Fitting a minibinder to the helices and loops of a DUF2277 protein

How do you cover a protein surface where oily side chains, charges and exposed backbone lie side by side? Each needs a different partner, and burying a polar group without one costs energy. That is the problem posed by this target, a DUF2277 domain-containing protein.

The target sequence is: MCRNIKPLFNFDPPATDEEVRDAALQFVRKLSGTTKPSERNEAAFERAVDSIAACARELLDALETSQPPRNREEVAARARERSAMRFA

The starting binder has 71 residues, forming two helices joined by a loop: MMKKKIKKISEEELRELVNEELAEFVSSILGGGGIDNGTRDKLERLFRKLAEEAFSSIKEIFEAEEEEEEE

Predicted starting complex, target first:
């Protein structure tokens, strides 16, 4: 299970713009193969992150669920519990 | 010794890569949150919109890198 991006959907409080942008940033880094943009392509990199973040926010806002909002602390605790399986 | 530079990625290859990574991205941000079946059409439409934006944006990054290619 490759989960480098934390869940954002259906939380209370809702995902912040910063959380959404951080997820978009990780996606752009992975897809471009660039962890740190050069000075000359920094503008293109920033535009990609902003555009993808905007679309991701639109997706998160438009989707509906009948399930109650999730608790960030509870989800994080379950993720830590699963990750406690040793890599070795 | 093989240089790490380059493979010129075709537009088709980039689109396939974008779609694959985007599906994983969307799955991750949903995080098993469970969406209503009535919103599945919205998810598909918004996924395609996001895929177009991601493809365009990533292509722009690669094009900027090509223009900066050193001698």

All structures and binding changes here are computed predictions, not laboratory observations. Each trial makes several swaps in the binder and is compared with the best design so far, called the reference.

After V18I+G33K+L50F, how well does the binder bind? Its Val18, in the first helix, touches target Leu31; Gly33 in the loop only grazes the target; and Leu50, in the second helix, rests on target Ile52 and Cys55.

About as well as before, by prediction, so the reference stays. Binder Ile18 keeps the same partner and Phe50 adds target Ala56, but Lys33 finds no lasting contact, and the loop loses contacts with target Phe9 and Arg70. Gains and losses may cancel.

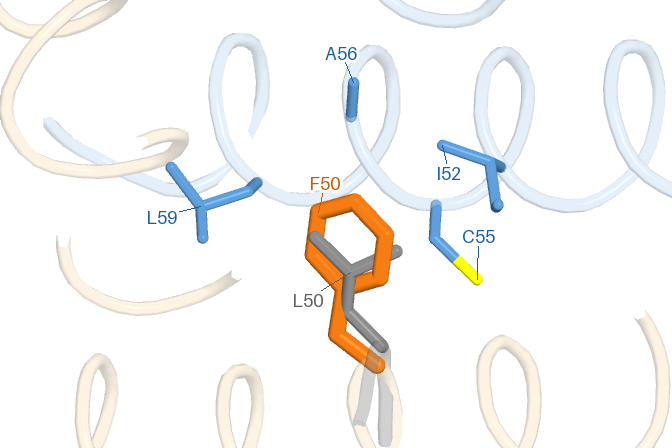
L50F beside target Ile52, Cys55, Ala56 and Leu59, with the old side chain gray, the new one orange and target residues blue. Throughout, dashed lines are the polar contacts of just the one model drawn; some don't hold up in repeat predictions, and the text doesn't count them.

True or false: K49R+E53S+A64G+E65Q is predicted to weaken binding? In the second helix, Lys49 forms a salt bridge with target Glu58, Glu53 touches target Cys55, Ala64 makes little contact, and Glu65 hydrogen-bonds to target Thr34 and Asn41.

False; predicted binding hardly shifts, and the swaps are dropped. Binder Arg49 preserves the salt bridge, Gln65 bonds to the backbone of target Ser32, and binder Ser53 and Gly64 only skim the surface. The new polar contacts may roughly replace the old.

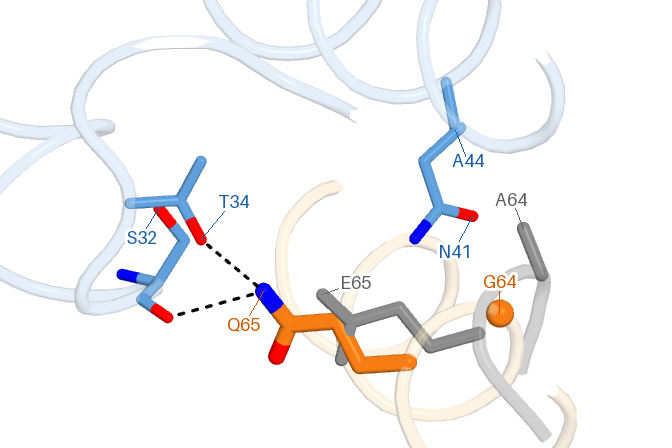
E65Q and A64G with target Ser32, Thr34, Asn41 and Ala44.

Is M1S+G34P+T39S tolerated without loss of affinity? Binder Met1 has no lasting contact, Gly34 in the loop bonds through its backbone to target Thr65, and Thr39 in the second helix touches target Leu63 and Glu64.

Yes, and predicted affinity even improves, making this the reference. Binder Pro34 keeps the bond and adds target Gln67, Ser39 bonds to the backbone of target Glu64, and Ser1 stays unengaged. Proline may steady the loop, though its contribution is not isolated.

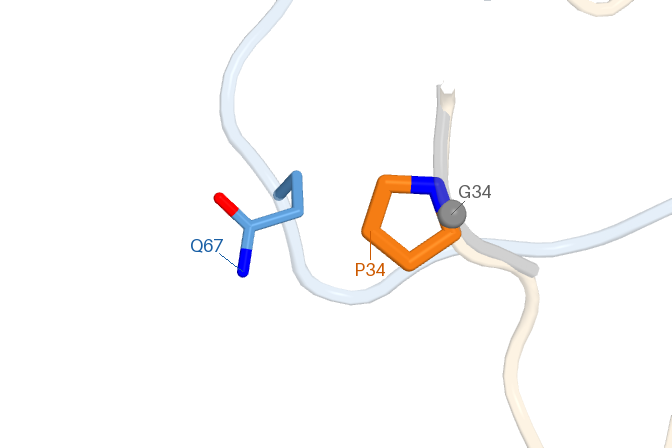
G34P next to target Gln67.

Would I35L+L43D+E53K+E65M tighten or loosen the grip? Loop residue Ile35 touches target Phe9 and Leu63. In the second helix, Leu43 covers target Leu59 and Leu63, Glu53 hydrogen-bonds to target Ser51, and Glu65 to target Thr34 and Asn41.

Neither, according to the prediction, and the reference stands. Binder Leu35 keeps both partners, Asp43 loses target Leu59, and binder Lys53 and Met65 give up the hydrogen bonds. The contacts do not explain why these losses cost so little.

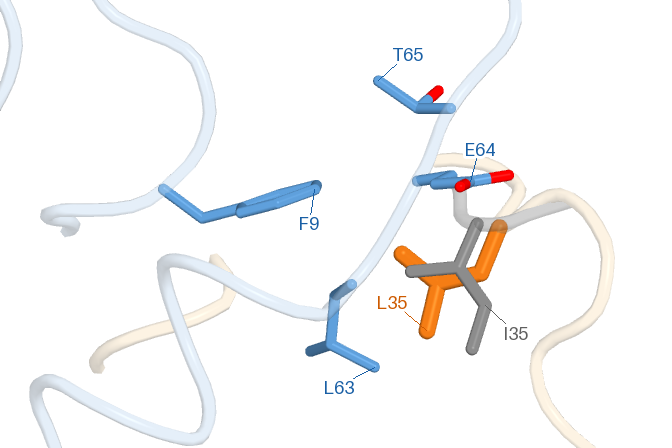
I35L among target Phe9, Leu63, Glu64 and Thr65.

Should we worry that L43D+E53K+E65M might wreck binding? The same second-helix residues change, facing target Leu59 and Leu63, Ser51 and Cys55, and Thr34 and Asn41 respectively, while binder Ile35 stays.

No, modelled binding seems unaffected, and the reference is kept. Binder Asp43 again touches only target Leu63, Lys53 lies against target Ser51 and Cys55, and Met65 hardly engages. Together with the previous trial, this suggests that leucine and isoleucine serve about equally at position 35.

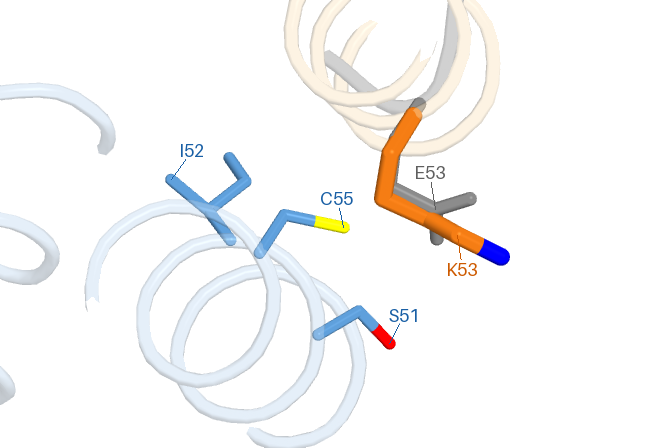
E53K beside target Ser51, Ile52 and Cys55.

How well does the binder bind after S28R+L50F+E65M+E71Q? Ser28 in the first helix touches target Ile5, Leu50 meets target Ile52 and Cys55, Glu65 bonds to target Thr34 and Asn41, and terminal Glu71 has no regular partner.

Probably better, the prediction says, and this becomes the reference. Binder Arg28 stays on target Ile5 and Phe50 adds target Ala56, while Met65 and Gln71 make only glancing contact. Fuller packing may help, but L50F and E65M have each appeared in neutral combinations, so the source of the gain is unclear.

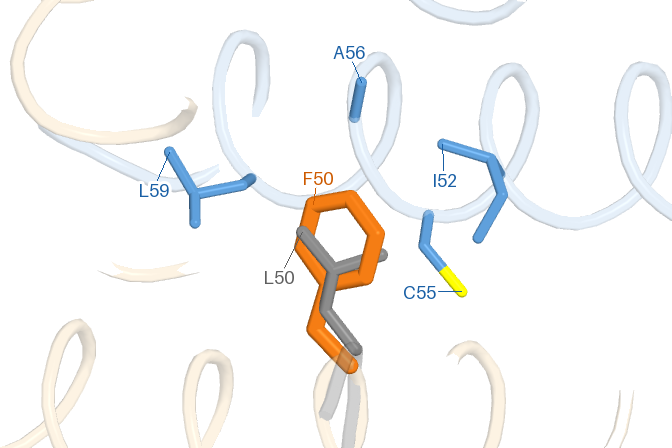
L50F against target Ile52, Cys55, Ala56 and Leu59.

True or false: F25Y+L30Y+I35V is expected to make a weaker binder? Phe25 in the first helix sits among target Ile5, Ala23, Ala24, Phe27 and Ala56. Binder Leu30, ending that helix, and Ile35 both touch target Phe9 and Leu63.

True, it is predicted to weaken. Binder Tyr25 bonds to the backbone of target Ala24 and trades target Ala56 for Ile52, Tyr30 loses target Leu63, and Val35 nearly loses contact. Hydroxyls in oily surroundings and thinner loop packing could both contribute.

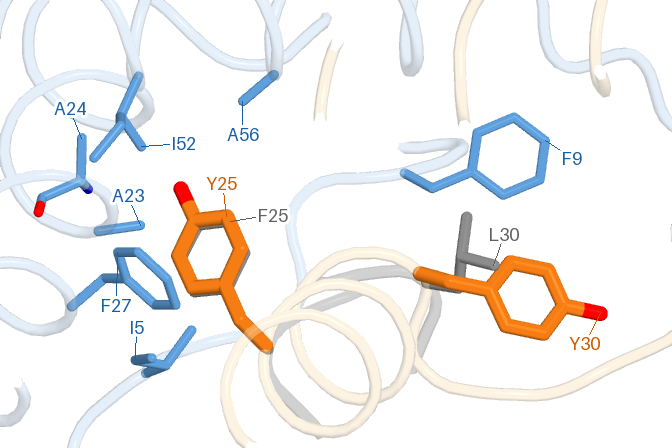
F25Y and L30Y with target Ile5, Phe9, Ala24, Phe27, Ile52 and Ala56.

Can the binder take R28E+I58R+A64M without losing affinity? Its Arg28 touches target Ile5, Ile58 in the second helix covers target Val28 and Leu31, and Ala64 brushes target Asn41 and Ala44.

No, computed affinity falls. Binder Glu28 keeps its partner and Met64 reaches target Arg40, while Arg58 bonds to the backbone of target Leu31 but leaves Val28. Placing a charge on that nonpolar patch is a plausible cost, as is the charge reversal at position 28.

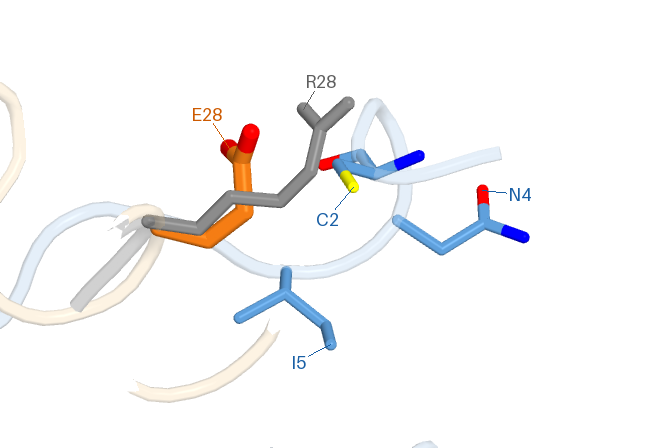
R28E near target Cys2, Asn4 and Ile5.

Would L17Q+E21Q+I29V+M65E tighten or loosen the hold? In the first helix, Leu17 touches target Leu31, Glu21 pairs with target Lys30, and Ile29 lies against target Leu8 and Leu60, bonding backbone to backbone with Leu8 and Phe9. Binder Met65 hardly engages.

Loosen it, by prediction. Binder Val29 keeps those contacts and Glu65 bonds through its backbone to target Asn41, but Gln17 largely withdraws and Gln21 cannot form the salt bridge. Those losses are the likelier explanation.

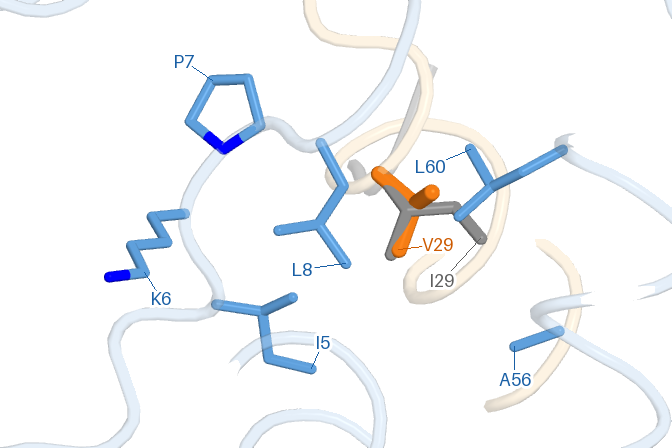
I29V with target Ile5, Lys6, Pro7, Leu8, Ala56 and Leu60.

Is there reason to worry about L17Y+G31W+S57F? Binder Leu17 rests on target Leu31, the backbone of loop residue Gly31 bonds to target Arg70, and Ser57 in the second helix touches target Ala48.

Yes, binding is predicted to worsen. Binder Tyr17 bonds to the backbone of target Lys30 and Leu31, Trp31 adds target Pro7, and Phe57 adds target Ser51. However, binder Ile29 loses target Leu60 and Ile58 loses target Val28, so the bulky rings may disturb existing packing.

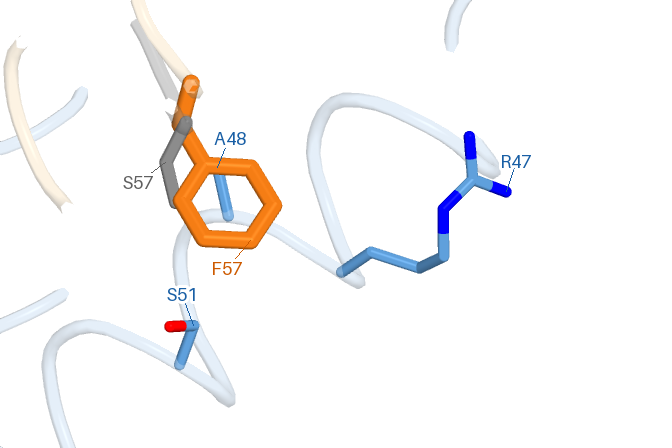
S57F beside target Arg47, Ala48 and Ser51.

After G31D+G33V+D36T+I58M, how does binding fare? In the binder's loop, Gly31 bonds to target Arg70, Gly33 grazes the surface, and Asp36 pairs backbones with target Glu64, bringing two negative charges close. Binder Ile58 covers target Val28 and Leu31.

It is expected to improve, and this becomes the reference. Binder Asp31 forms a salt bridge with target Arg70, and Val33 meets target Phe9, Asn10, Thr65 and Gln67. Binder Thr36 keeps the backbone pairing without the repulsion, while Met58 adds target Ser32. Charge matching and packing may both help.

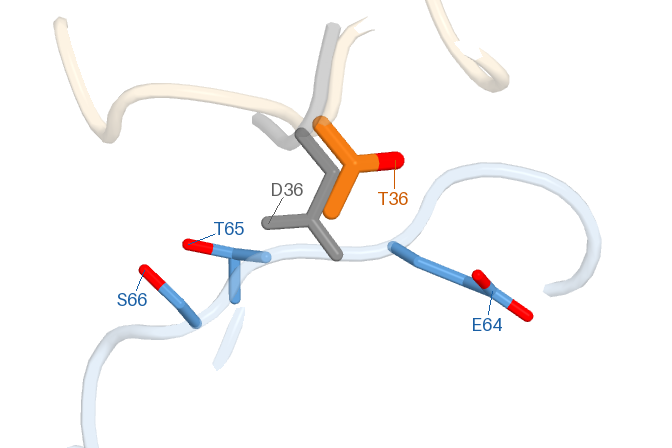
D36T alongside target Glu64, Thr65 and Ser66.

True or false: F25L+E60W+E68K is predicted to weaken the binder? Its Phe25 touches target Ile5, Ala23, Phe27 and Ala56. Late in the second helix, Glu60 pairs with target Arg47, and Glu68 hydrogen-bonds to target Ser38 and Asn41.

True, modelled binding is weaker. Binder Leu25 reaches only target Ile5 and Phe27, Trp60 replaces the salt bridge with packing, and Lys68 loses the hydrogen bonds. Any of these losses could matter.

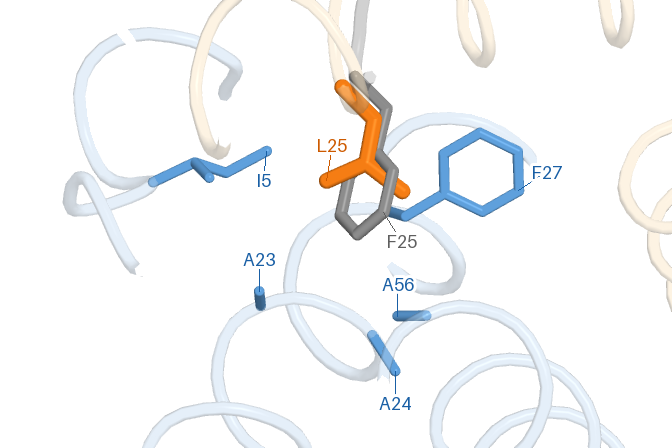
F25L among target Ile5, Ala23, Ala24, Phe27 and Ala56.

Is I29D+L30F+D31Y+I35L tolerated with affinity intact? Binder Ile29 pairs backbones with target Leu8 and Phe9 and touches target Leu60. Binder Leu30 and Ile35 meet target Phe9, and Asp31 pairs with target Arg70.

No, predicted affinity drops sharply. Binder Asp29 still hydrogen-bonds to target Leu8 but loses the backbone pairing and target Leu60, and Tyr31 has no stable partner. Binder Phe30 and Leu35 gain nonpolar contacts, apparently too little to offset a charge in an oily spot and a broken salt bridge.

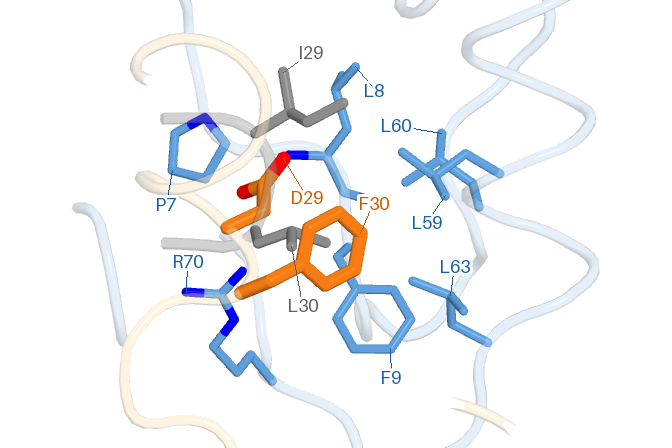
I29D and L30F with target Pro7, Leu8, Phe9, Leu59, Leu60, Leu63 and Arg70.

Would L30E+T36I+F50Y+E67Y tighten or loosen the grip? Binder Leu30 touches target Phe9 and Leu63, Thr36 follows target Glu64 and Thr65, Phe50 covers target Ile52, Cys55 and Ala56, and Glu67 in the second helix pairs with target Arg40.

Loosen it greatly, the prediction says. Binder Glu30 loses target Phe9 and Tyr67 loses the salt bridge, although Ile36 keeps its contacts and Tyr50 bonds to the backbone of target Ile52 and Ala56. A carboxylate beside the target's nonpolar residues is one likely cost.

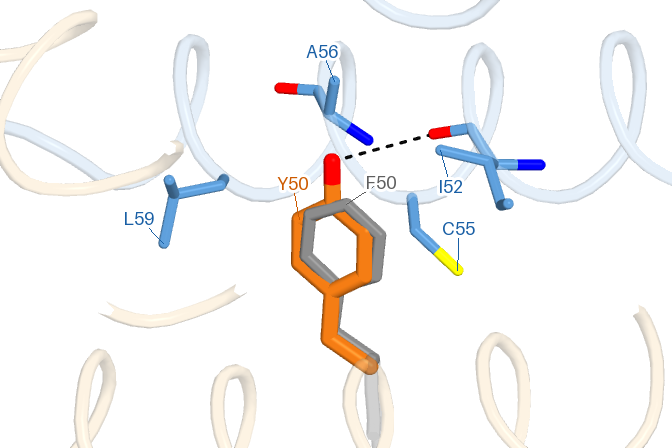
F50Y against target Ile52, Cys55, Ala56 and Leu59.

Should we fear for binding with L30A+A64V+M65F? Binder Leu30 lies against target Phe9 and Leu63, while Ala64 and Met65 skim the area around target Asn41.

Yes, binding is predicted to become much worse. Binder Val64 and Phe65 settle on target Asn41, but Ala30 scarcely reaches the target, and Ser39 loses target Leu63 and Glu64. Suspicion again falls on removing Leu30, though it never changes alone.

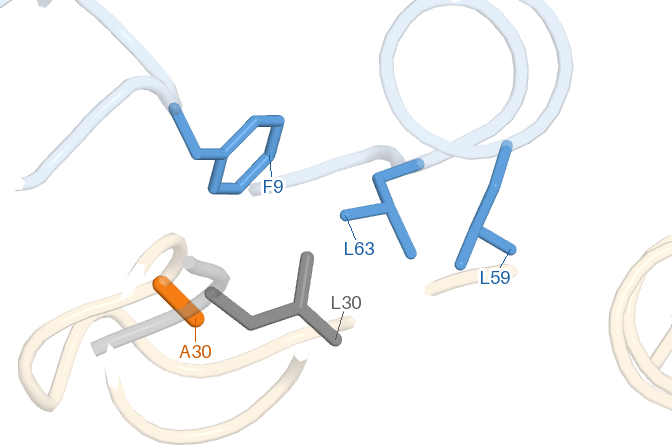
L30A facing target Phe9, Leu59 and Leu63.

With F25V+S39R+A64H+M65L, how well does the binder bind? Its Phe25 touches target Ile5, Ala23, Phe27 and Ala56, Ser39 meets target Leu63 and the backbone of Glu64, and binder Ala64 and Met65 make little contact.

Probably less well, by prediction. Binder Val25 loses both target alanines, Arg39 disengages, His64 touches target Ala44, and Leu65 stays marginal. Like leucine, valine may be too small to replace the ring at position 25.

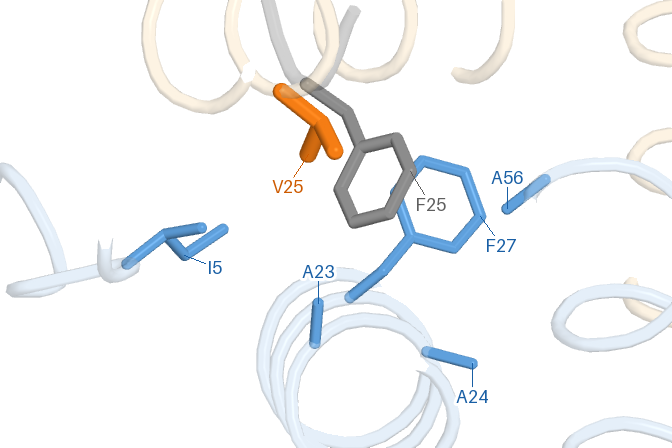
F25V among target Ile5, Ala23, Ala24, Phe27 and Ala56.

True or false: P34T+K42L+M65T+E68S is predicted to reduce binding? Binder Pro34 touches target Gln67 and bonds to target Thr65, while binder Lys42 and Met65 in the second helix only graze the surface, and Glu68 bonds to target Ser38 and Asn41.

True, computed binding weakens. Binder Leu42 gains target Ala62 and binder Thr65 bonds to target Asn41, but binder Thr34 loses target Gln67, and Ser68 trades its hydrogen bonds for contact with target Arg40. A more flexible loop may add to the cost.

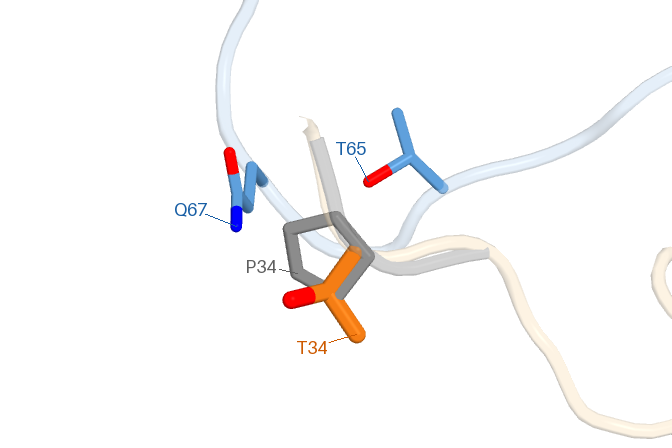
P34T beside target Thr65 and Gln67.

Does affinity survive F50M+A54F+M58L+I61F? Along the second helix, Phe50 and Ala54 share target Ile52, Met58 covers target Val28, Leu31 and Ser32, and Ile61 meets target Ala44, Phe45 and Ala48.

No, the predicted loss is large. Binder Met50 keeps its partners, and Phe54 and Phe61 reach more of the target, but Leu58 retains only target Leu31. Contacts also vanish in the first helix, suggesting that the new rings wedge the binder out of position.

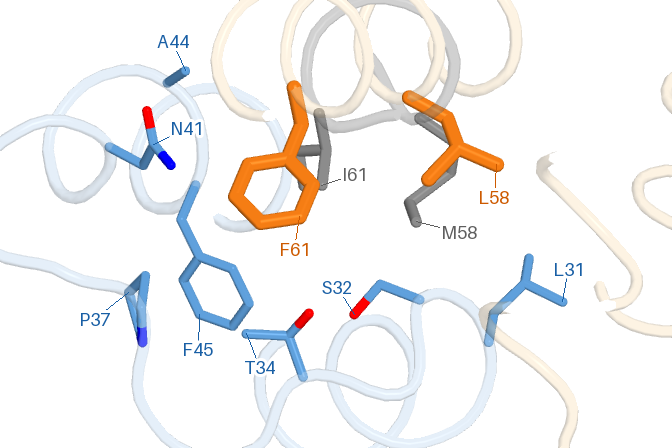
I61F and M58L with target Leu31, Ser32, Thr34, Pro37, Asn41, Ala44 and Phe45.

The best design combines M1S+G34P+T39S, S28R+L50F+E65M+E71Q and G31D+G33V+D36T+I58M. Its interface is confidently modelled, and it is predicted to bind far better than the start: SMKKKIKKISEEELRELVNEELAEFVSRILDGVPITNGSRDKLERLFRKFAEEAFSSMKEIFEAMEEEEEQ

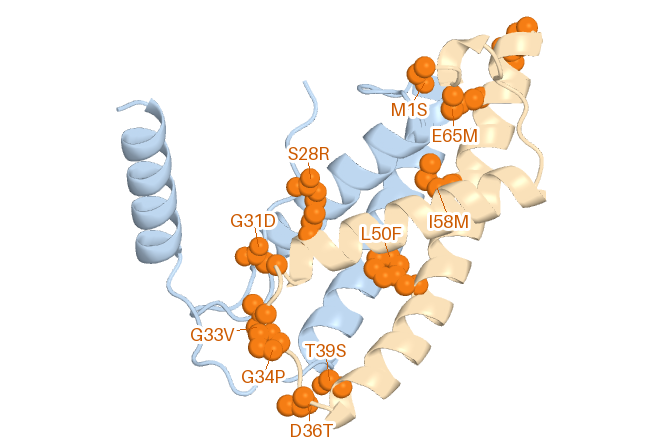
The final complex, with the target pale blue, the binder pale orange and side chains that differ from the start as orange spheres.

What does this target want? The swaps come in groups, so individual preferences are inferences, but the predictions favor a closely fitted nonpolar core. In the binder's first helix, that means Phe25 against target Ile5, Ala23, Phe27 and Ala56, Ile29 pairing backbones with target Leu8 and Phe9, and Leu30 against target Phe9 and Leu63. The second helix suits phenylalanine or leucine at 50, a small residue at 54, methionine or isoleucine at 58, and isoleucine at 61.

In the binder's loop, the predictions favor Asp31 opposite target Arg70, Val33 and Pro34 for packing, and uncharged Thr36 beside target Glu64, supported by nearby Ser39. Around the edges, they favor binder glutamates at 21, 60 and 67 facing target Lys30, Arg47 and Arg40, with another at 68 for hydrogen bonds. Binder positions 43, 53 and 65 appear more forgiving. The predictions argue against shrinking residues 25 or 30, putting charge at 29, 30 or 58, and crowding 54 and 61 with rings, even when that adds contacts.